Engineer: The target is a NADAR domain-containing protein from Stanwilliamsviridae: MTNVIAKFDGDNFFLSNFYVSPMVFSGPSYLDGMELTFQTGEAAFQAAKVRSMTEATDPEKMDYLKSVADASTPKKAKDAGRAVKIDLEHWEAIKVKCMREVVFQKFQQNPELRVKLMETGHAMLVEGNTWGDKFWGRCEGKGFNILGAILMEVRGYWLWTAESNRRSFERDMG
The starting design is a 75-residue minibinder: MSEEEEEERNKEITLRILAEDAEFYARMLSSLLKQLRVLVEGGASKEVVEKVFENIEYFYEELEKTLKRFREVAR

This is the structural model for those sequences.
Amino acid sequence: MTNVIAKFDGDNFFLSNFYVSPMVFSGPSYLDGMELTFQTGEAAFQAAKVRSMTEATDPEKMDYLKSVADASTPKKAKDAGRAVKIDLEHWEAIKVKCMREVVFQKFQQNPELRVKLMETGHAMLVEGNTWGDKFWGRCEGKGFNILGAILMEVRGYWLWTAESNRRSFERDMG
Amino acid sequence: MSEEEEEERNKEITLRILAEDAEFYARMLSSLLKQLRVLVEGGASKEVVEKVFENIEYFYEELEKTLKRFREVAR
């Protein structure tokens, strides 16, 4: 029977953006010639707001990126992201794709977490929460659960990749 | 670059972004529809199936808006 993971805690905390999952980002997505490591998906996601700092100078963008990368906790990274001045309309237009990129890199760059993600099989993944987030998760029985949708899509990519490799191996053996 | 050439280049960039967005939303929908199929085949409860439909609703609406915008810009 299909199961449901209704919130990301305990053994499932690795699905949360607050879980320590180092990720390296570089290249033109942020600033040309910069390579930074973010310790959590939350930090990487808040850093993506640099793409919507349309009135900021390059030094201001660099200061923001470094402050988020250097944040000692995901809560501090989130607070930095709440304080930064951005073009909100532009951010709202790109934020789901930014989150998908972050989640993909989390599992691309952390193979042990990738295995755990695939081990969830076909379970429905729901970011259940009590703080009112009905966009990324579900609260009080309502929400789009966009983080859960992204996690299931990324899981599907890795499950498909594993099946494709198995079929290629079997074809070569046969 | 003339103003006319710049306007045409901006239109081409906009259409490329809209096509990329549509592809992204379609990929998310494809994933969620696969999840829906698995749930139905596995006999998932009405409540669980409804959760997947709430996921689908967001991406369906975004895809529809993106395709409509593309056609408007392409005119």
How does it sit?

Analyst: All structures and outcomes here are computational estimates, and none has been measured. Two binder helices meet the target. On the first, Phe24 and Met28 rest against target helices, and Gln35 reaches the target's His122 loop. On the second, Tyr58 and Phe59 cover a hydrophobic patch around the target's Ile146.

Engineer: Is F24P/S31D/L32S likely to hurt the interaction?

Analyst: Yes, badly, and the prediction finds no reliable pose. Proline probably disrupts the first helix, Asp31 brings negative charge toward the target's Glu153, and serine gives up Leu32's hydrophobic contact with target Ala149.

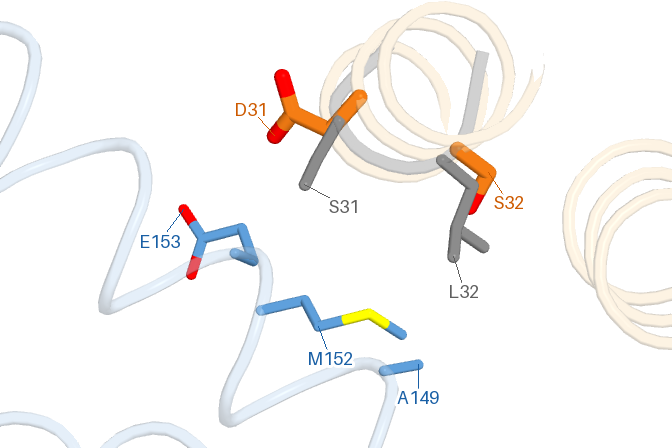
S31D and L32S overlaid on the earlier pose by target Ala149, Met152 and Glu153, with old side chains gray, new ones orange and target residues blue. Only one of the repeated predictions is pictured each time, with dashes for its possible hydrogen bonds; the text follows the consensus of the predictions, so the two can differ.

Engineer: If D21Y/Q35R/E54R were made, would binding suffer?

Analyst: Yes, severely, in the model, with no dependable placement. Asp21 and Glu54 form salt bridges with the target's Lys97 and Arg138, and both acids go. The new arginines may also repel target Arg155 and Arg138.

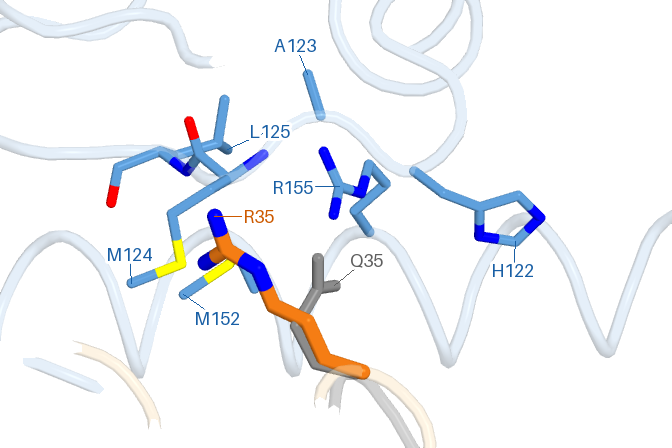
Q35R overlaid on the earlier pose near target His122, Met152 and Arg155.

Engineer: Does L32V/V38A/G43F bind more tightly than the best design so far?

Analyst: No, it is predicted to bind far less tightly, and its position is uncertain. Shortening Leu32 and Val38 may leave gaps at the target's Ala149 and His122. Gly43 has no steady target contact, but its loop may need glycine's flexibility.

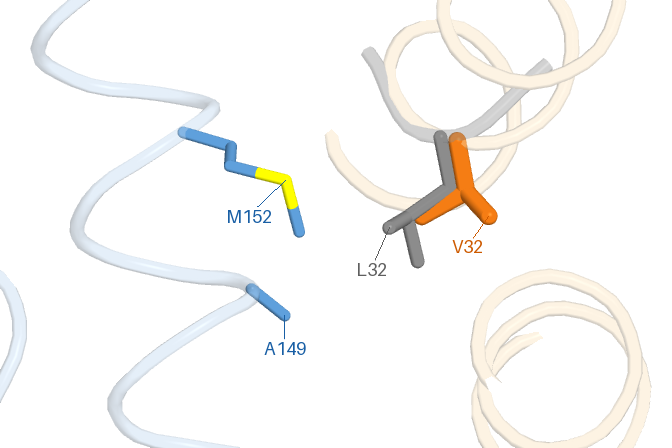
L32V overlaid on the earlier pose beside target Ala149 and Met152.

Engineer: Were the binder to carry F24L/R27K/V38A, how would it fare?

Analyst: Likely far worse, with no trustworthy pose. Phe24 lies against the target's Val96, Lys97 and Arg100, Arg27 pairs with its Glu153, and Val38 touches its His122. The mutations look mild, and the contacts don't reveal which matters.

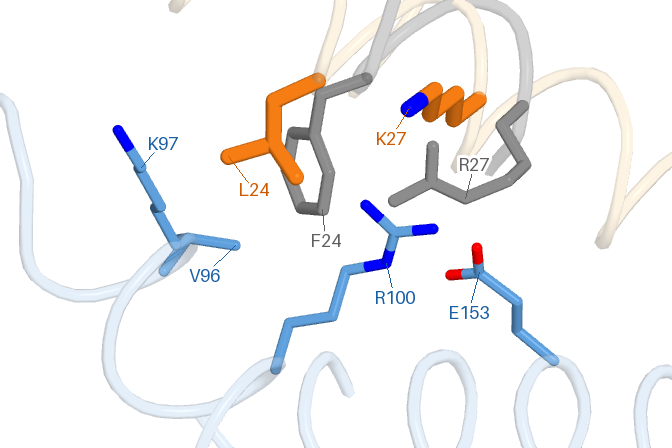
F24L and R27K with target Val96, Lys97, Arg100 and Glu153.

Engineer: Claim: D21E/M28A/L39I beats the best design so far. Agree?

Analyst: Disagree; it is predicted to be far worse and cannot be placed confidently. Glu21 keeps its charge, and Leu39 has no steady contact to lose. I suspect M28A, since alanine cannot fill Met28's space against the target's Ala149, Ile150 and Glu153.

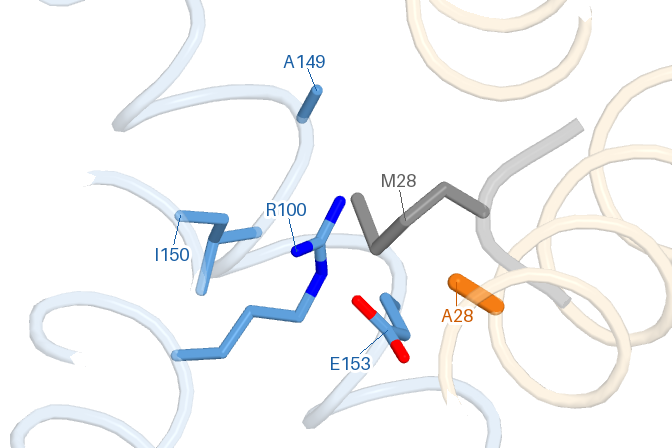
M28A with target Ala149, Ile150 and Glu153.

Engineer: Is D21T/M28A/Q35M likely to do harm?

Analyst: Yes, a great deal, leaving the modelled pose unresolved. Met28 is truncated again and Asp21's charge disappears. Methionine also cannot reproduce Gln35's hydrogen bonds to the target's Arg155 and His122 backbone.

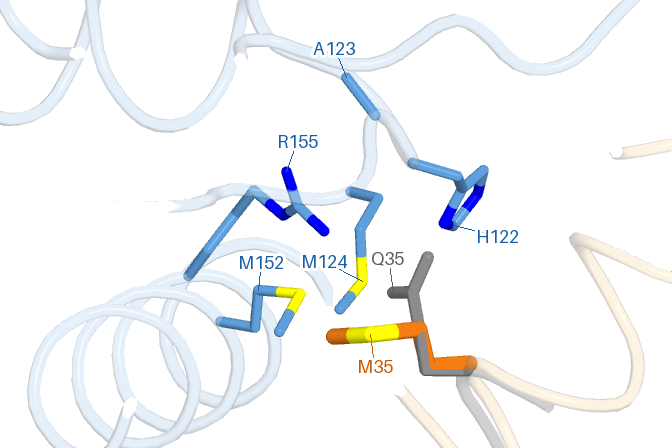
Q35M overlaid on the earlier pose near target His122, Met152 and Arg155.

Engineer: With S31K/Q35N/Y58Q, would binding suffer?

Analyst: Yes, predicted binding drops sharply, with no clear docking. Tyr58 nestles among the target's Val96, Phe135, Phe144 and Ile146, a greasy site that probably suits glutamine poorly. Asn35 also has less reach, and any attraction between Lys31 and target Glu153 evidently doesn't compensate.

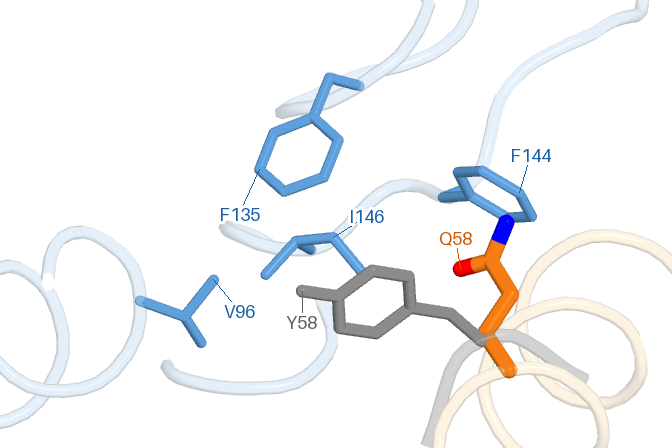
Y58Q overlaid on the earlier pose among target Val96, Phe135, Phe144 and Ile146.

Engineer: Does R27K/V48I/E54W bind more tightly?

Analyst: No, less tightly, by prediction. Lys27 only grazes the target's Glu153, where arginine makes a salt bridge. Trp54 lies against target Arg138 and Gly143 without glutamate's charge pairing, and the binder's Lys51 loses Arg138. Ile48 keeps the contact with target Val4, so the lost salt bridges seem the likelier cause.

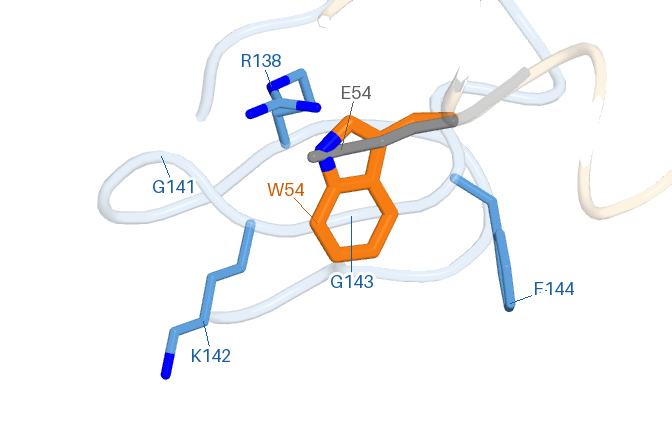
E54W beside target Arg138 and Gly143.

Engineer: How would V48L/N55F/Y58P fare against the best design so far?

Analyst: Likely far worse, without a credible pose. Leu48 is a modest change, but phenylalanine cannot make Asn55's hydrogen bonds to the backbone of target Phe144 and Asn145. Proline removes Tyr58's ring and probably distorts the second helix.

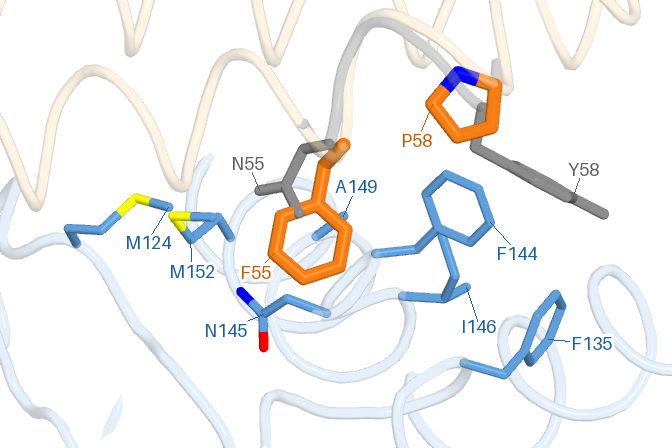
N55F and Y58P overlaid on the earlier pose near target Phe135, Phe144, Asn145 and Ile146.

Engineer: Claim: F24L/Y58E/F59L is a better binder. Agree?

Analyst: Disagree; it is computed to be far worse, and its placement is unreliable. Glu58 would bury a charge in the hydrophobic patch, while Leu59 offers the target's Val96 and Ile146 less surface. Leu24's share can't be separated.

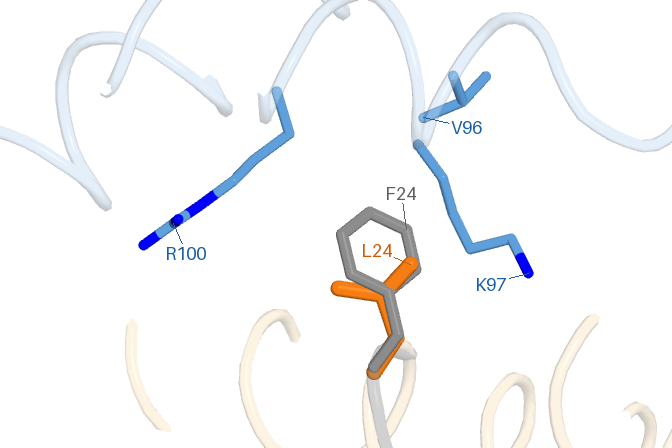
F24L overlaid on the earlier pose by target Val96, Lys97 and Arg100.

Engineer: Is R27K/V52M/F59Y likely to weaken the interaction?

Analyst: Yes, greatly, and no convincing complex is predicted. Tyr59 adds a hydroxyl near the target's nonpolar Val96 and Ile146, Met52 may crowd its Met124, and Lys27 may again pair poorly with its Glu153.

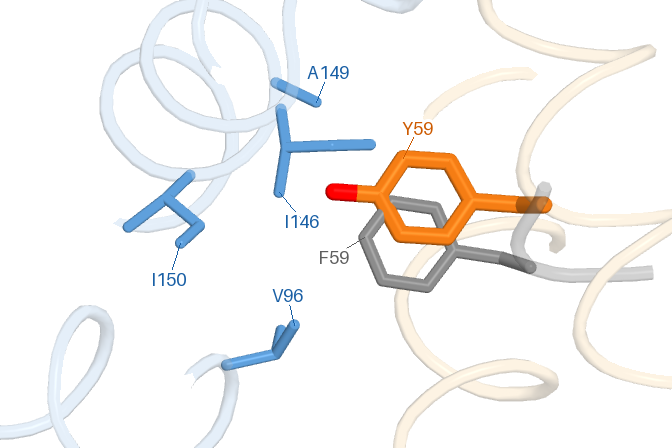
F59Y with target Val96, Ile146, Ala149 and Ile150.

Engineer: If F24W/G42V/Y58L were made, would binding suffer?

Analyst: Yes, heavily, in the prediction, and the pose is in doubt. Tryptophan may be too bulky for Phe24's place beside target Lys97 and Arg100. Leu58 stays hydrophobic but lacks a ring to meet the target's Phe135 and Phe144. Gly42 has no steady contact to explain anything.

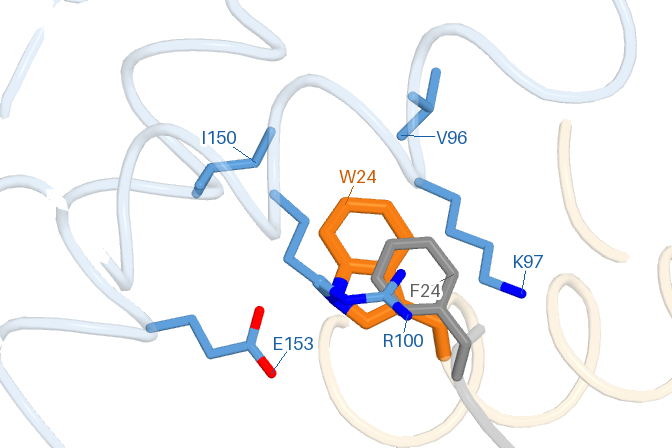
F24W with target Val96, Lys97 and Arg100.

Engineer: Does R27Q/Q35V/N55F bind more tightly?

Analyst: No, far less tightly, according to the model, which settles on no firm arrangement. Gln27 cannot form a salt bridge with target Glu153, and the Val35 and Phe55 side chains cannot hydrogen-bond to the target's loops.

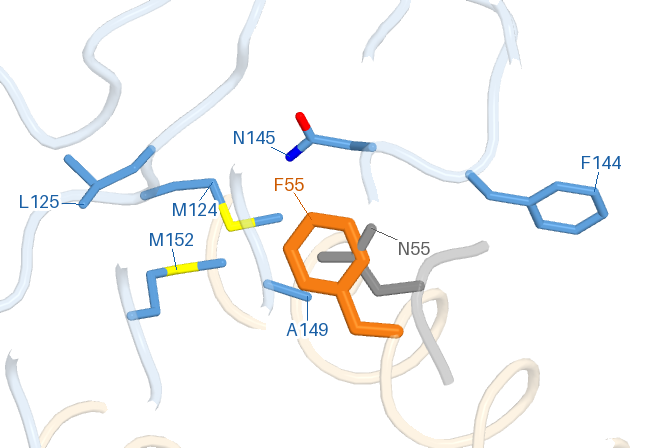
N55F near target Phe144, Asn145 and Ala149.

Engineer: Were the binder to carry D21Q/Q35S/E54Q, how would it do?

Analyst: Likely far worse, and it sits differently. Gln21 leaves the target's Lys97 for its Ala149 and Glu153, Ser35 just brushes its Arg167, and Gln54 has no steady partner. The original salt bridges and hydrogen bonds may help hold the binder in register.

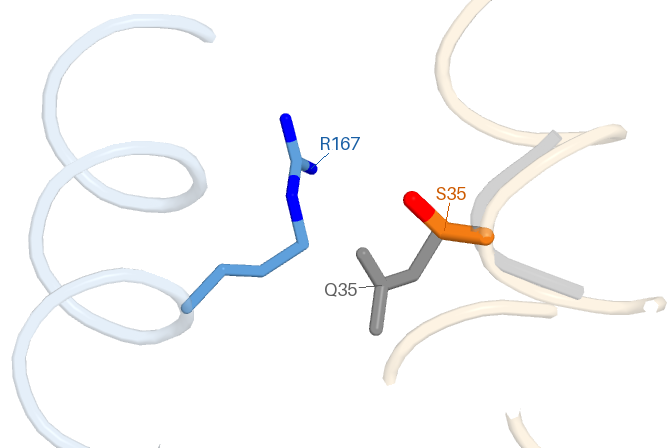
Q35S near target Arg167, with the earlier binder overlaid on the mutant's pose.

Engineer: Claim: L32F/Q35H/K51P improves on the best design so far. Agree?

Analyst: Disagree; predicted binding is far worse. Phe32 adds contact with target Met152, but His35 keeps only the hydrogen bond to the His122 backbone. Pro51 trades target Arg138 for Met124 and may bend the second helix, where Val48 and Val52 lose their contacts. Met28 also slips off target Ala149.

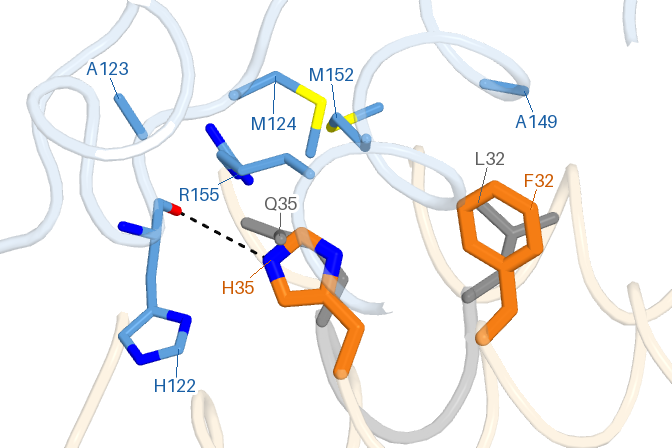
Q35H and L32F with target His122, Ala149, Met152 and Arg155.

Engineer: Is I17T/Q35Y/V38I likely to hurt?

Analyst: No, it is predicted to help, and this mutant becomes the best design so far. Tyr35 lies against the target's His122 and Met152 and hydrogen-bonds to the backbone of its His122, Ala123 and Met124. Ile38 keeps the His122 contact, while position 17 stays off the interface. The binder's Val48 and Lys51 gain target Met124, though Val48 leaves Val4, and Met28 and Leu32 leave Ala149. Tyrosine's broad ring and polar tip plausibly drive the gain, but no mutant isolates it.

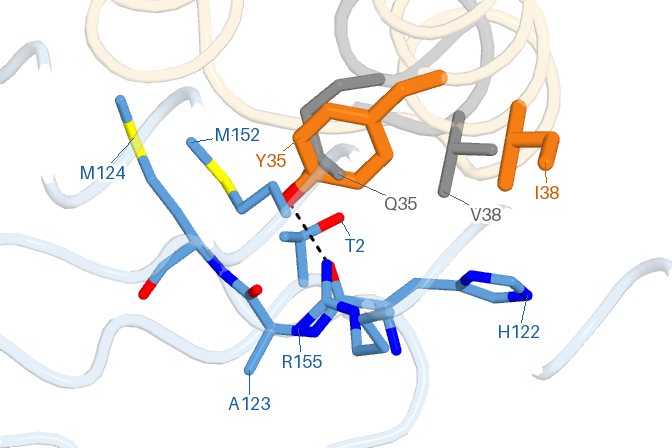
Q35Y and V38I with target His122, Ala123, Met124 and Met152.

Engineer: If E20D/L39Y/N55Q were added, would binding suffer?

Analyst: No, predicted binding improves, so these carry forward too. Asp20 gains a salt bridge with target Lys97. Leu39 touches only target Thr2 in the parent; Tyr39 also meets Met124 and Met152 and bonds to the His122 and Met124 backbone. Tyr35 gives up its bonds to that loop for the target's Arg155 and Met152 backbone. Gln55 bonds to the backbone of target Phe144 and Asn145, where the parent's Asn55 bonds only to Phe144. The mutations may share the credit.

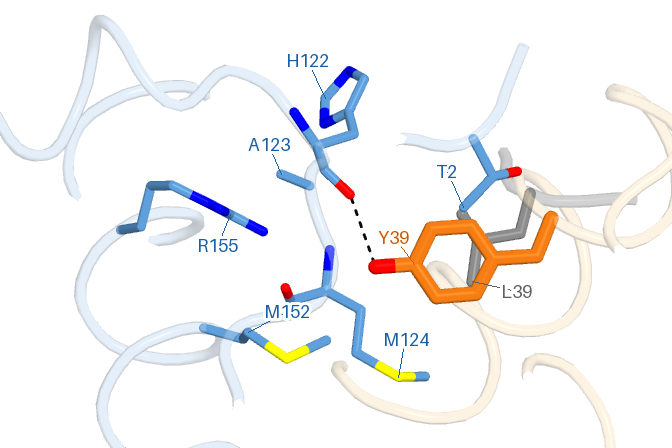
L39Y with target Thr2, His122, Met124 and Met152.

Engineer: Does I13R/D21N/F24L bind more tightly than the best design so far?

Analyst: No, about as tightly, by prediction, so it isn't kept. Position 13 stays clear of the target. Asn21 swaps the Lys97 salt bridge for a hydrogen bond to the target's Ala93 backbone, perhaps affordable with Asp20 nearby. Leu24 keeps phenylalanine's partners, though Phe59 loses target Val96. Leucine is therefore tolerated at 24, at least in this background.

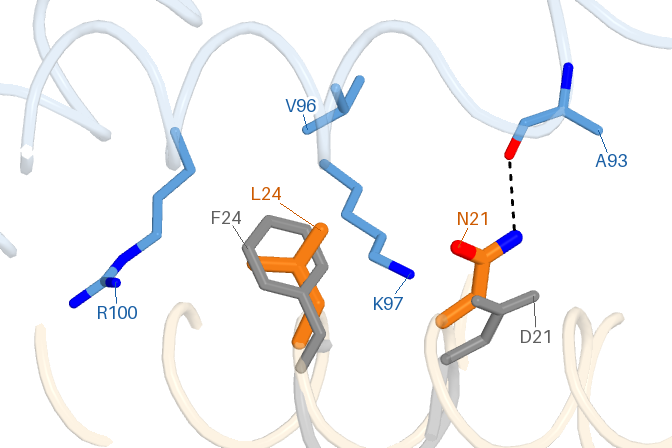
F24L and D21N with target Ala93, Val96, Lys97 and Arg100.

Engineer: Which design is best overall?

Analyst: The one carrying I17T/E20D/Q35Y/V38I/L39Y/N55Q, which has a confidently modelled interface and is predicted to bind far better than the start: MSEEEEEERNKEITLRTLADDAEFYARMLSSLLKYLRIYVEGGASKEVVEKVFEQIEYFYEELEKTLKRFREVAR

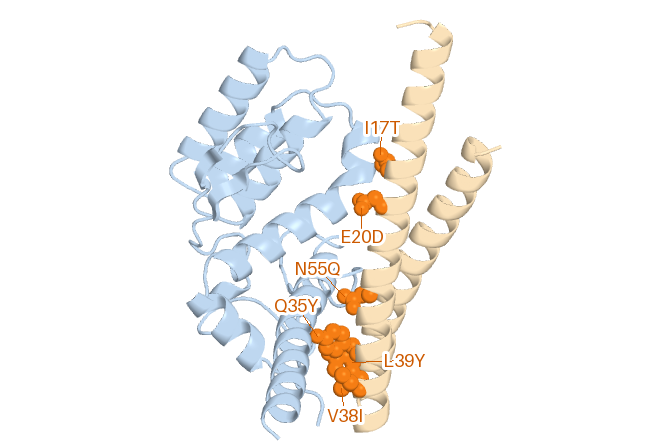
The final complex, with the target pale blue, the binder pale orange and side chains that differ from the start as orange spheres.

Engineer: What does this target want from a binder?

Analyst: The predictions favor a hydrophobic center: Phe24 or possibly leucine, Met28 and Leu32 against the target's helices, and aromatic Tyr58 and Phe59 around its Ile146. They favor tyrosines at 35 and 39, with Ile38 alongside, to pack and hydrogen-bond around the target's His122 loop and Met152, and an amide at 55 for its Phe144 and Asn145 backbone. Charges do best matched: an acid at 20 or 21 for target Lys97, Arg27 for Glu153, and Glu54 for Arg138.

They disfavor mutants with prolines within the helices, smaller side chains at 28, 32, 38 or 58, charge buried at 58, or polar anchors stripped away. Because the mutations come in groups, each single-position preference remains an inference.